A minibinder for a charged surface of an N-acetyltransferase

An exposed strand edge beside a helix asks several things of a binding partner: backbone groups need hydrogen bonds, nonpolar side chains need cover, and nearby arginines and lysines need water or a polar contact. This site presented that problem on an N-acetyltransferase from an Actinomycetota bacterium.

Target sequence: MAVTVIWRTQTARSVKSLTKRFPKLAMRLVSRDLCQTYQMAFEVRIREVAPDFPVQQSKSEYDDWGLKSPEVAGIEISRWIIEVSIDNAWHEVGNLSAHAVWYGPTQGSKAMNIGISILEDYRGKGIGSIAQKLLAQELHQRGYVRVEASTDISNIPEQRALQRAGFNYEGTLRQAQARADGLHDLQVWSHLS

Starting minibinder: GSRITPDEALVTIEKDGKTYNFIIPIFIDADKPEDEDEITVYLVDKNGIPKKISDEEFDSYLD

Predicted complex (target, then binder):
């Protein structure tokens, strides 16, 4: 049996965490610095903002709503901006939202459904996975047991980001989202405390 | 925590003429002990789709 490990960054902390969690892996480890697939690591943070904060706009086929209902203005929404550190300065690269979904009248039945948008030039870099994980952790710290996200069945990048963020697939809601081009099926994913 | 440093290990196990590929994201919160870092293991299928597996299942590939 041969075991090979390739690291994105290979910090002392991450090696220590992985080898402590999986002692059998530690016993078989052939460590290498593999710099070719990832040349720069950057820190990601989220920062809560007012619901009407002027977030930078992005384009996505999954956000081509068409005509929005005026009723959505009555939904209480929390919002965060996603920032990355570049040259010792934080840059806005996207945003997150959360709104309550009640599965019963008790406080423990109040789940938080999250949304995410990443600016086009920053997609495909792992930012969405980190940002959604950070928000799920923050919402758990606020006392929400269930954090959920929904995504189009065709949105493979978001499905992968949710998996990496520790969300679990729960099912498909047929014809759950109407966008400009018609009705779409959504997957439901959850992150539990 | 609002500040997380991400890492990721790509693990390849070659066993009995078969190759198994895993993606293991690691999220470091510097304000917490290292044994509280969040680690998730994904087995990557032949089509490149990651599927979450348990720690016990991952350990079984190392036997």
């Amino acid at each position: 049996m041969a075991v090979t490990v390739i690291w994105r960054t290979q910090t002392a902390r991450s090696v220590k965490s992985l080898t402590k969690r999986f002692p059998k892996l530690a016993m078989r480890l052939v460590s290498r610095d593999l710099c070719q697939t990832y040349q720069m690591a950057f820190e990601v943070r989220i920062r809560e903002v007012a619901p009407d904060f002027p977030v930078q706009q992005s384009k996505s086929e999954y956000d081509d709503w068409g005509l929005k209902s005026p009723e959505v203005a009555g939904i209480e929404i929390s919002r965060w901006i996603i920032e990355v550190s570049i040259d010792n300065a934080w840059h806005e690269v996207g945003n997150l939202s959360a709104h309550a979904v009640w599965y019963g009248p008790t406080q423990g039945s109040k789940a938080m459904n999250i949304g995410i948008s990443i600016l086009e030039d920053y997609r495909g870099k792992g930012i969405g996975s980190i940002a959604q994980k950070l928000l799920a952790q923050e919402l758990h710290q606020r006392g929400y047991v269930r954090v959920e996200a929904s995504t189009d069945i065709s949105n493979i990048p978001e499905q992968r980001a949710l998996q990496r963020a520790g969300f679990n697939y729960e099912g498909t809601l047929r014809q759950a989202q109407a966008r400009a081009d018609g009705l779409h099926d959504l997957q439901v994913w959850s992150h539990l405390s | 925590g609002s500040r997380i440093t991400p890492d990721e290990a790509l693990v390849t196990i070659e066993k009995d003429g078969k190759t198994y590929n895993f993606i293991i994201p690691i999220f470091i919160d510097a304000d917490k002990p290292e044994d509280e870092d969040e680690i998730t293991v994904y087995l990557v299928d032949k089509n490149g789709i990651p599927k979450k597996i348990s720690d016990e299942e991952f350990d079984s590939y190392l036997d």

All structures were predicted, and every statement about binding was inferred from them without measurement. In the starting model, the first strand of the 63-residue binder paired with the target's N-terminal strand, while other strands, a loop and a helix lay along target residues R13 to L25. Each variant was made from the baseline, the best design up to that point. Residues below belong to the binder unless assigned to the target.

E34D shortened a loop glutamate that lay against target R13, formed a salt bridge with target K16 and hydrogen-bonded through its backbone to target S17. The replacement was computed to be about neutral and was not kept. The variant could not be placed reliably on the target, so the fate of the salt bridge was unknown.

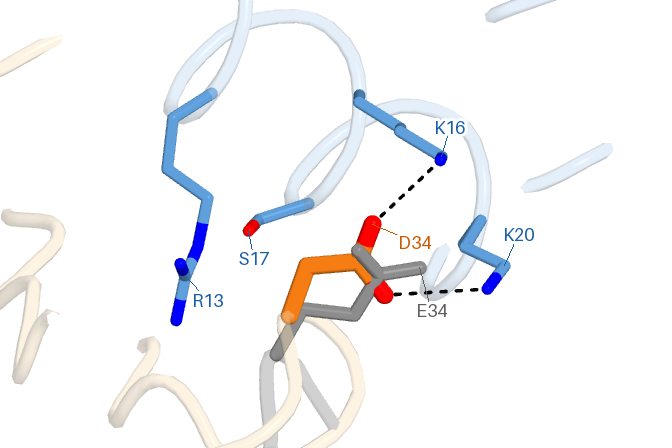
E34D is shown beside target R13, K16, S17 and K20, with the old side chain in gray, the new one in orange and the target's residues in blue. In every panel, a dashed line is a polar contact in that particular model; the discussion ignores those that don't recur across predictions.

L10I/D29W/G48A altered a leucine whose backbone paired with target I6, an aspartate whose backbone bonded to target R13, and a glycine with no steady partner. This variant was expected to be a weaker binder and was dropped. Its binding geometry was uncertain, and no one replacement could be blamed.

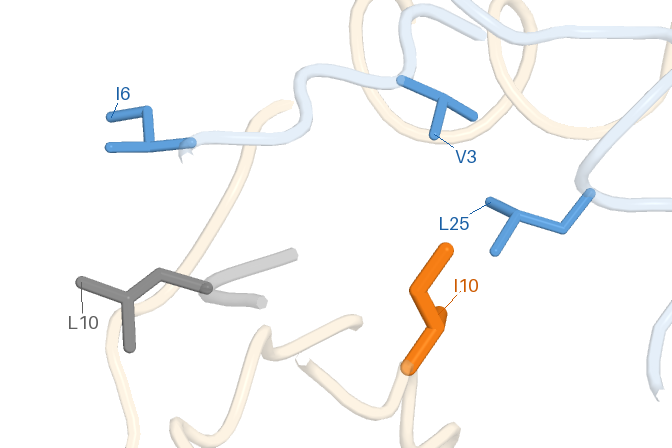
L10I is shown near target V3, I6 and L25, with the variant laid onto the earlier design's pose.

P6L replaced a first-strand proline that had no consistent contact with the target. It was computed to be strongly favorable and became the baseline. The leucine packed against target G126 and I130. Its neighbors also engaged: I4 paired its backbone with target V44 and touched target I130, and T5 met target E43, although contacts with target L18, S17 and K20 were lost elsewhere. Leucine probably supplied useful nonpolar surface, while removing the proline ring may have freed the strand to lie along the target.

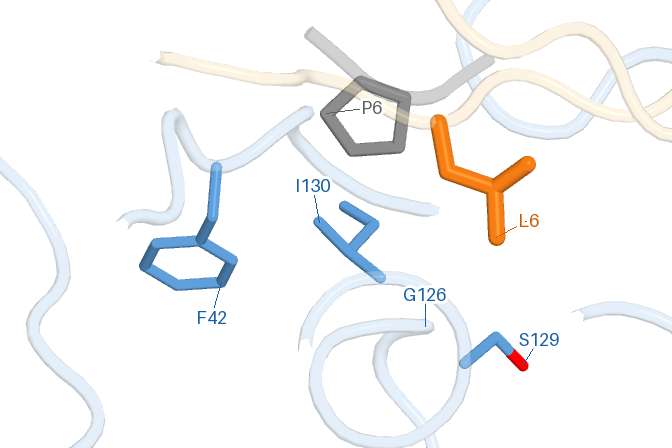
P6L is shown with target F42, G126, S129 and I130.

In E8P/P25A/D59N, the original E8 paired its backbone with target R8 and formed salt bridges with target R8 and R164. P25, in the second strand, rested on target R164, and helical D59 grazed target F22 and K24. The combination was expected to hurt greatly and was rejected. No dependable complex emerged. Proline lacks both an amide hydrogen and a charge, which made E8P a plausible but unproven cause.

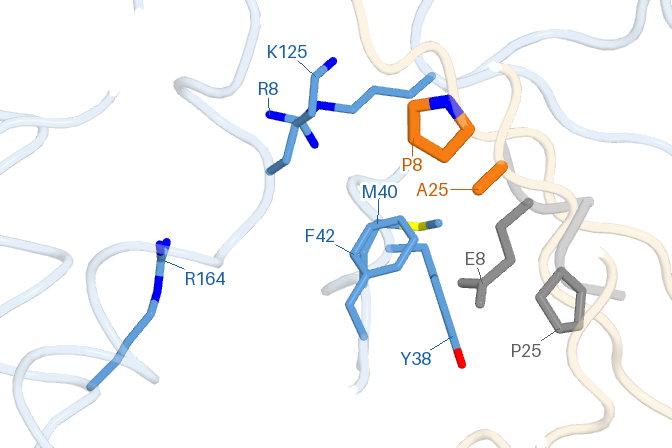
E8P and P25A are shown among target R8, Y38, M40, F42, K125 and R164.

D7E/K32D/I39W spanned the first strand, the loop and the third strand. D7 had hydrogen-bonded to target S14 and the target backbone from R8 to T11, the K32 backbone had bonded to target R13, and I39 had nestled against target S17, L18 and R21. A much weaker binder was expected, and the baseline stood. Tryptophan may have crowded the target helix, but with three replacements and no trustworthy placement this remained conjecture.

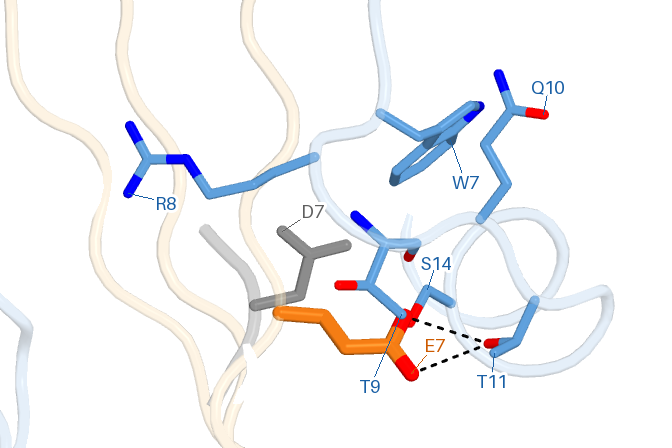
D7E is shown beside target W7, R8, T9, Q10, T11 and S14.

I4G removed a first-strand side chain that touched target I130 and L134. Predicted binding hardly changed, and the baseline kept isoleucine. Glycine preserved the backbone pairing with target V44, while S2 gained a pairing with target I46 and other nearby contacts shifted. The backbone seemed to matter more here than the side chain.

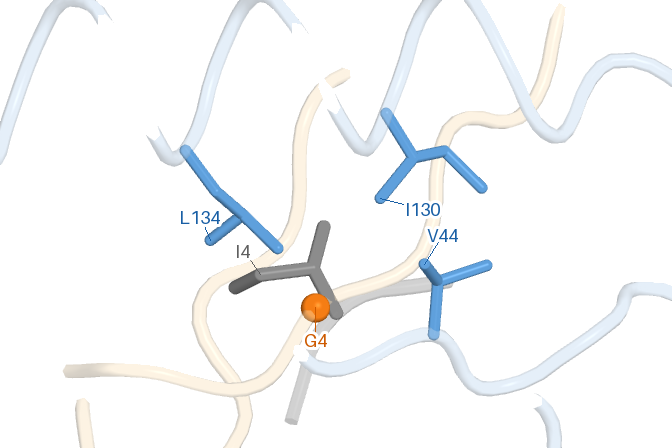
I4G is shown with target V44, I130 and L134.

F27Y/I28L/E34G changed two second-strand residues and the loop glutamate. F27 had lain against target S129, I130, K133 and R164, I28 had touched target R13 and S14, and E34 had paired with target K16. The set was computed to be unfavorable and was discarded. Tyrosine added a hydrogen bond to the backbone of target R164, leucine kept the same partners, and glycine bonded to target S17. However, the salt bridge to target K16 disappeared, as did the bond from P33 to target R13, so a loosened loop may have outweighed the gains.

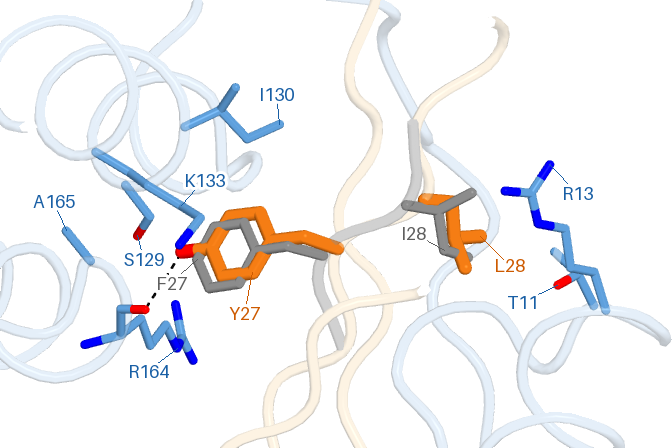
F27Y and I28L are shown with target T11, R13, S129, I130, K133, R164 and A165.

D37Y replaced a loop aspartate that formed a salt bridge with target R13 and a hydrogen bond with target S17. On its own it was expected to hurt severely, and it was not adopted. Although the new contacts could not be modelled with confidence, a bulky neutral ring was probably a poor substitute for a compact carboxylate serving both partners.

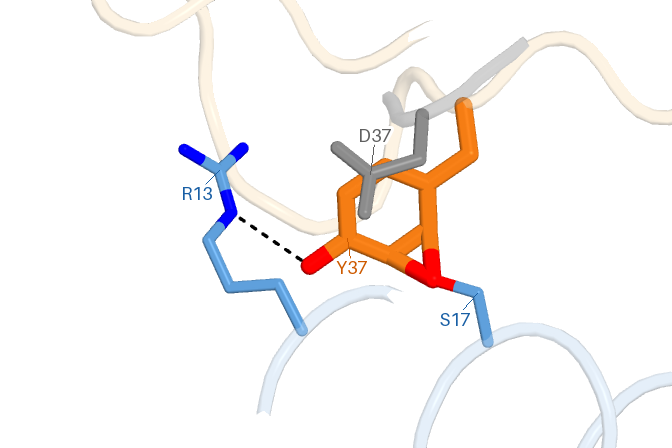
D37Y is shown next to target R13 and S17.

P25D put a carboxylate in place of the second-strand proline resting on target R164. The variant was expected to be a stronger binder and became the baseline. The aspartate formed a salt bridge with that arginine, the L6 backbone bonded to target T9, and D7 rearranged its hydrogen bonds. Turning a packing contact into a charge pair was the likely benefit.

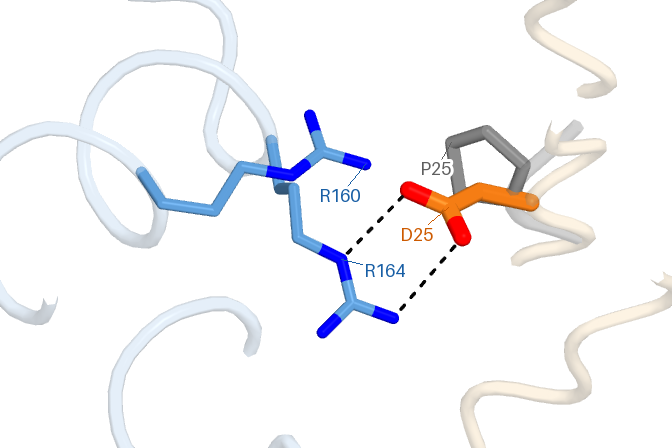
P25D is shown near target R160 and R164.

E8R/D35E/K52Q reversed the charge of the glutamate that bridged target R8 and R164. D35 in the loop and K52 in the fourth strand had only brushed target K20 and Q163, respectively. The result was computed to be highly unfavorable, leaving the baseline in place. No reliable arrangement was found, but repulsion between the new arginine and the two target arginines was a reasonable suspicion.

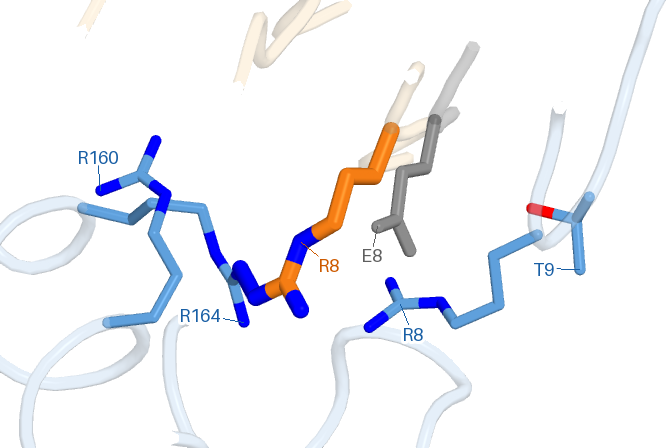
E8R is shown among target R8, T9, R160 and R164.

R3I/I4G/D7G reworked the first strand. R3 had touched target W90 and formed a salt bridge with target E43, I4 had packed against target I130 and L134, and D7 had hydrogen-bonded to target T11 and S14. Together the replacements were expected to help, and all three were carried forward. I3 lay against target E43 and W90, G4 stayed paired with target V44, and G7 made only glancing contact. Since interactions were mostly lost, including that of F27 with target I130, the contacts did not explain the gain.

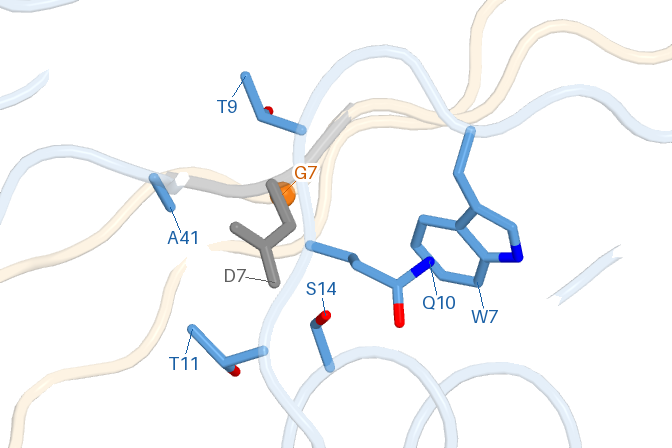
D7G is shown with target W7, T9, Q10, T11, S14 and A41.

L62Y enlarged a helix leucine that sat against target K24 and L25. The replacement was computed to be unfavorable, so leucine stayed. Tyrosine kept both partners, reached target M1 and made a backbone hydrogen bond to target R28. The wider contact gave no evident reason for the decline.

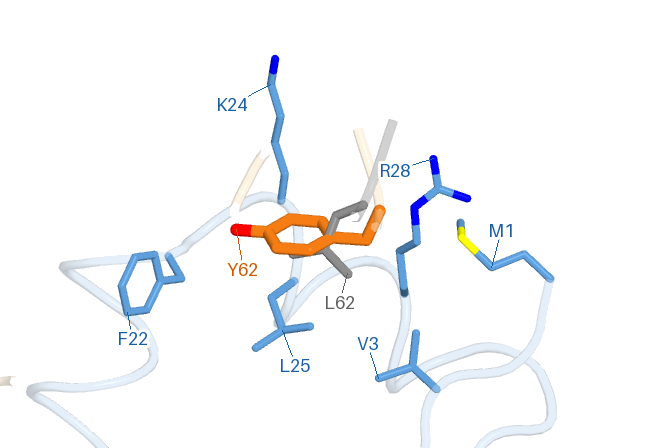
L62Y is shown beside target M1, V3, F22, K24, L25 and R28.

S2A/K32R/E38D involved a serine that skimmed target V44, R45 and L134, the lysine whose backbone bonded to target R13, and a third-strand glutamate that engaged target K133 and Q137. This was expected to be a weaker binder and was set aside. A2 and R32 behaved like their predecessors, whereas D38 held the salt bridge to target K133 but lost the hydrogen bond to target Q137. Its shorter reach may have contributed.

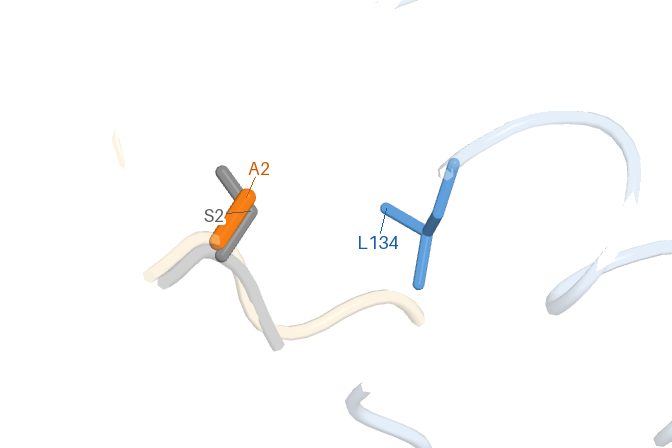
S2A is shown near target L134.

K32R/E34D/E38L again changed the residues bonded to target R13, K133 and Q137, along with the glutamate paired with target K16. It was expected to hurt substantially and was not retained. R32 kept its backbone bond and D34 formed salt bridges with target K16 and K20, but L38 scarcely reached either former partner. Because E34D had been neutral on an earlier baseline, suspicion fell on the lost carboxylate at position 38, although K32R was never tested alone.

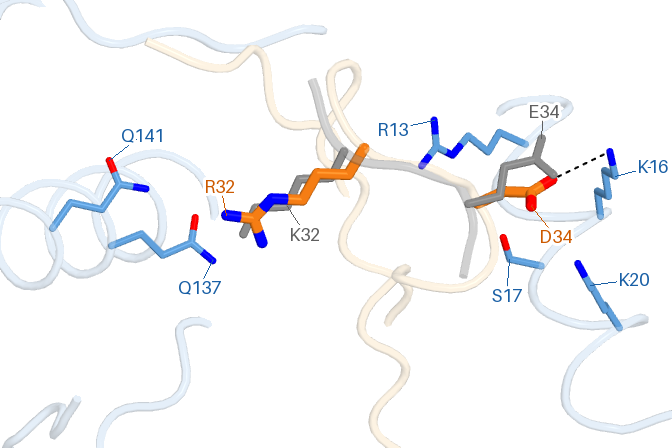
E34D and K32R are shown with target R13, K16, S17, K20, Q137 and Q141.

L62F exchanged the leucine against target K24 and L25 for phenylalanine. It was expected neither to help nor to hurt, and the baseline was unchanged. The ring added contacts with target V3 and R28. Comparison with L62Y suggested that an aromatic ring was tolerated here and that the tyrosine hydroxyl carried the cost.

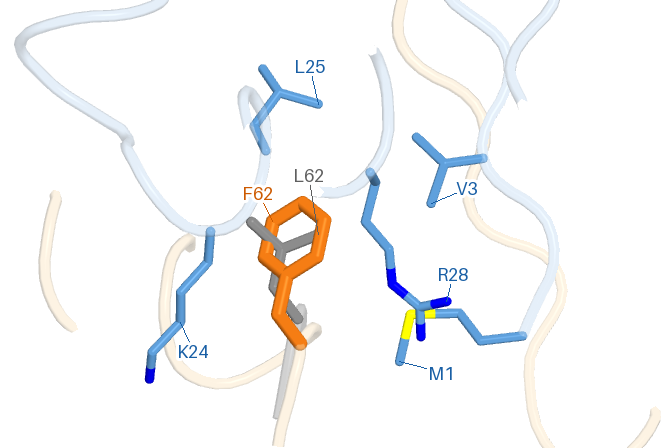
L62F is shown beside target M1, V3, K24, L25 and R28.

A9V added bulk to a first-strand alanine lying on target W7. Computed binding was about the same, and alanine was retained. Valine still met the tryptophan, but V11 lost contact with target V5, so the larger side chain may only have redistributed the packing.

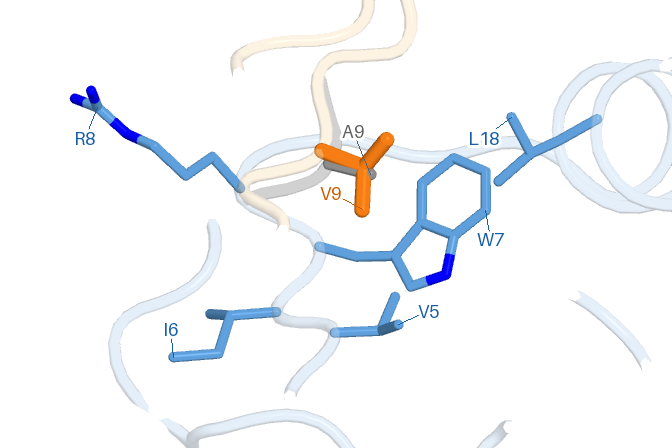
A9V is shown with target V5, I6, W7, R8 and L18.

The best design overall carried R3I/I4G/P6L/D7G/P25D. It was expected to be a much stronger binder than the starting design, and its interface was predicted with confidence.

Final sequence: GSIGTLGEALVTIEKDGKTYNFIIDIFIDADKPEDEDEITVYLVDKNGIPKKISDEEFDSYLD

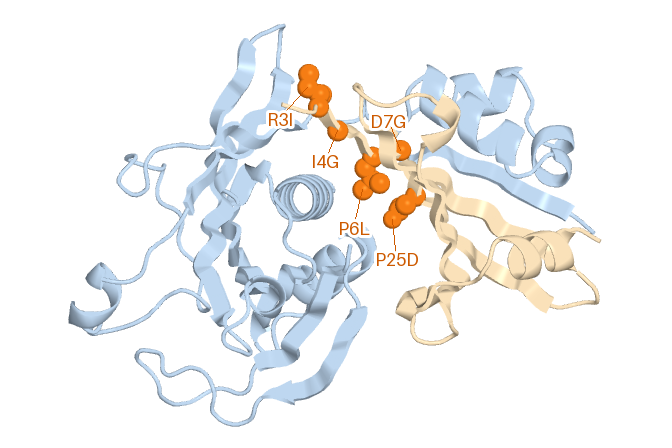
The whole final complex is shown with the target in pale blue, the binder in pale orange and the side chains that differ from the start as orange spheres.

The predictions favored a binder that combined strand pairing with well-placed acids. The backbones of G4, E8, L10, T12 and E14 paired with the target, while nonpolar A9, V11, I13, I24, I26, V41 and F58 covered target V3, V5, W7, L18 and F22. Leucine at position 6, against target I130, gave the largest predicted step forward. Carboxylates met the target's basic residues: E8 and D25 faced target R164, D37 faced target R13, E34 faced target K16, and E38 reached both target K133 and Q137. Isoleucine at position 3 and glycines at 4 and 7 were favored as a group.

The predictions argued against tyrosine at positions 37 and 62. Less directly, because the replacements came in combinations, they also argued against removing the acids at 8, 34 and 38 or shortening the one at 38. Extra nonpolar bulk at positions 9 and 62 brought no expected benefit.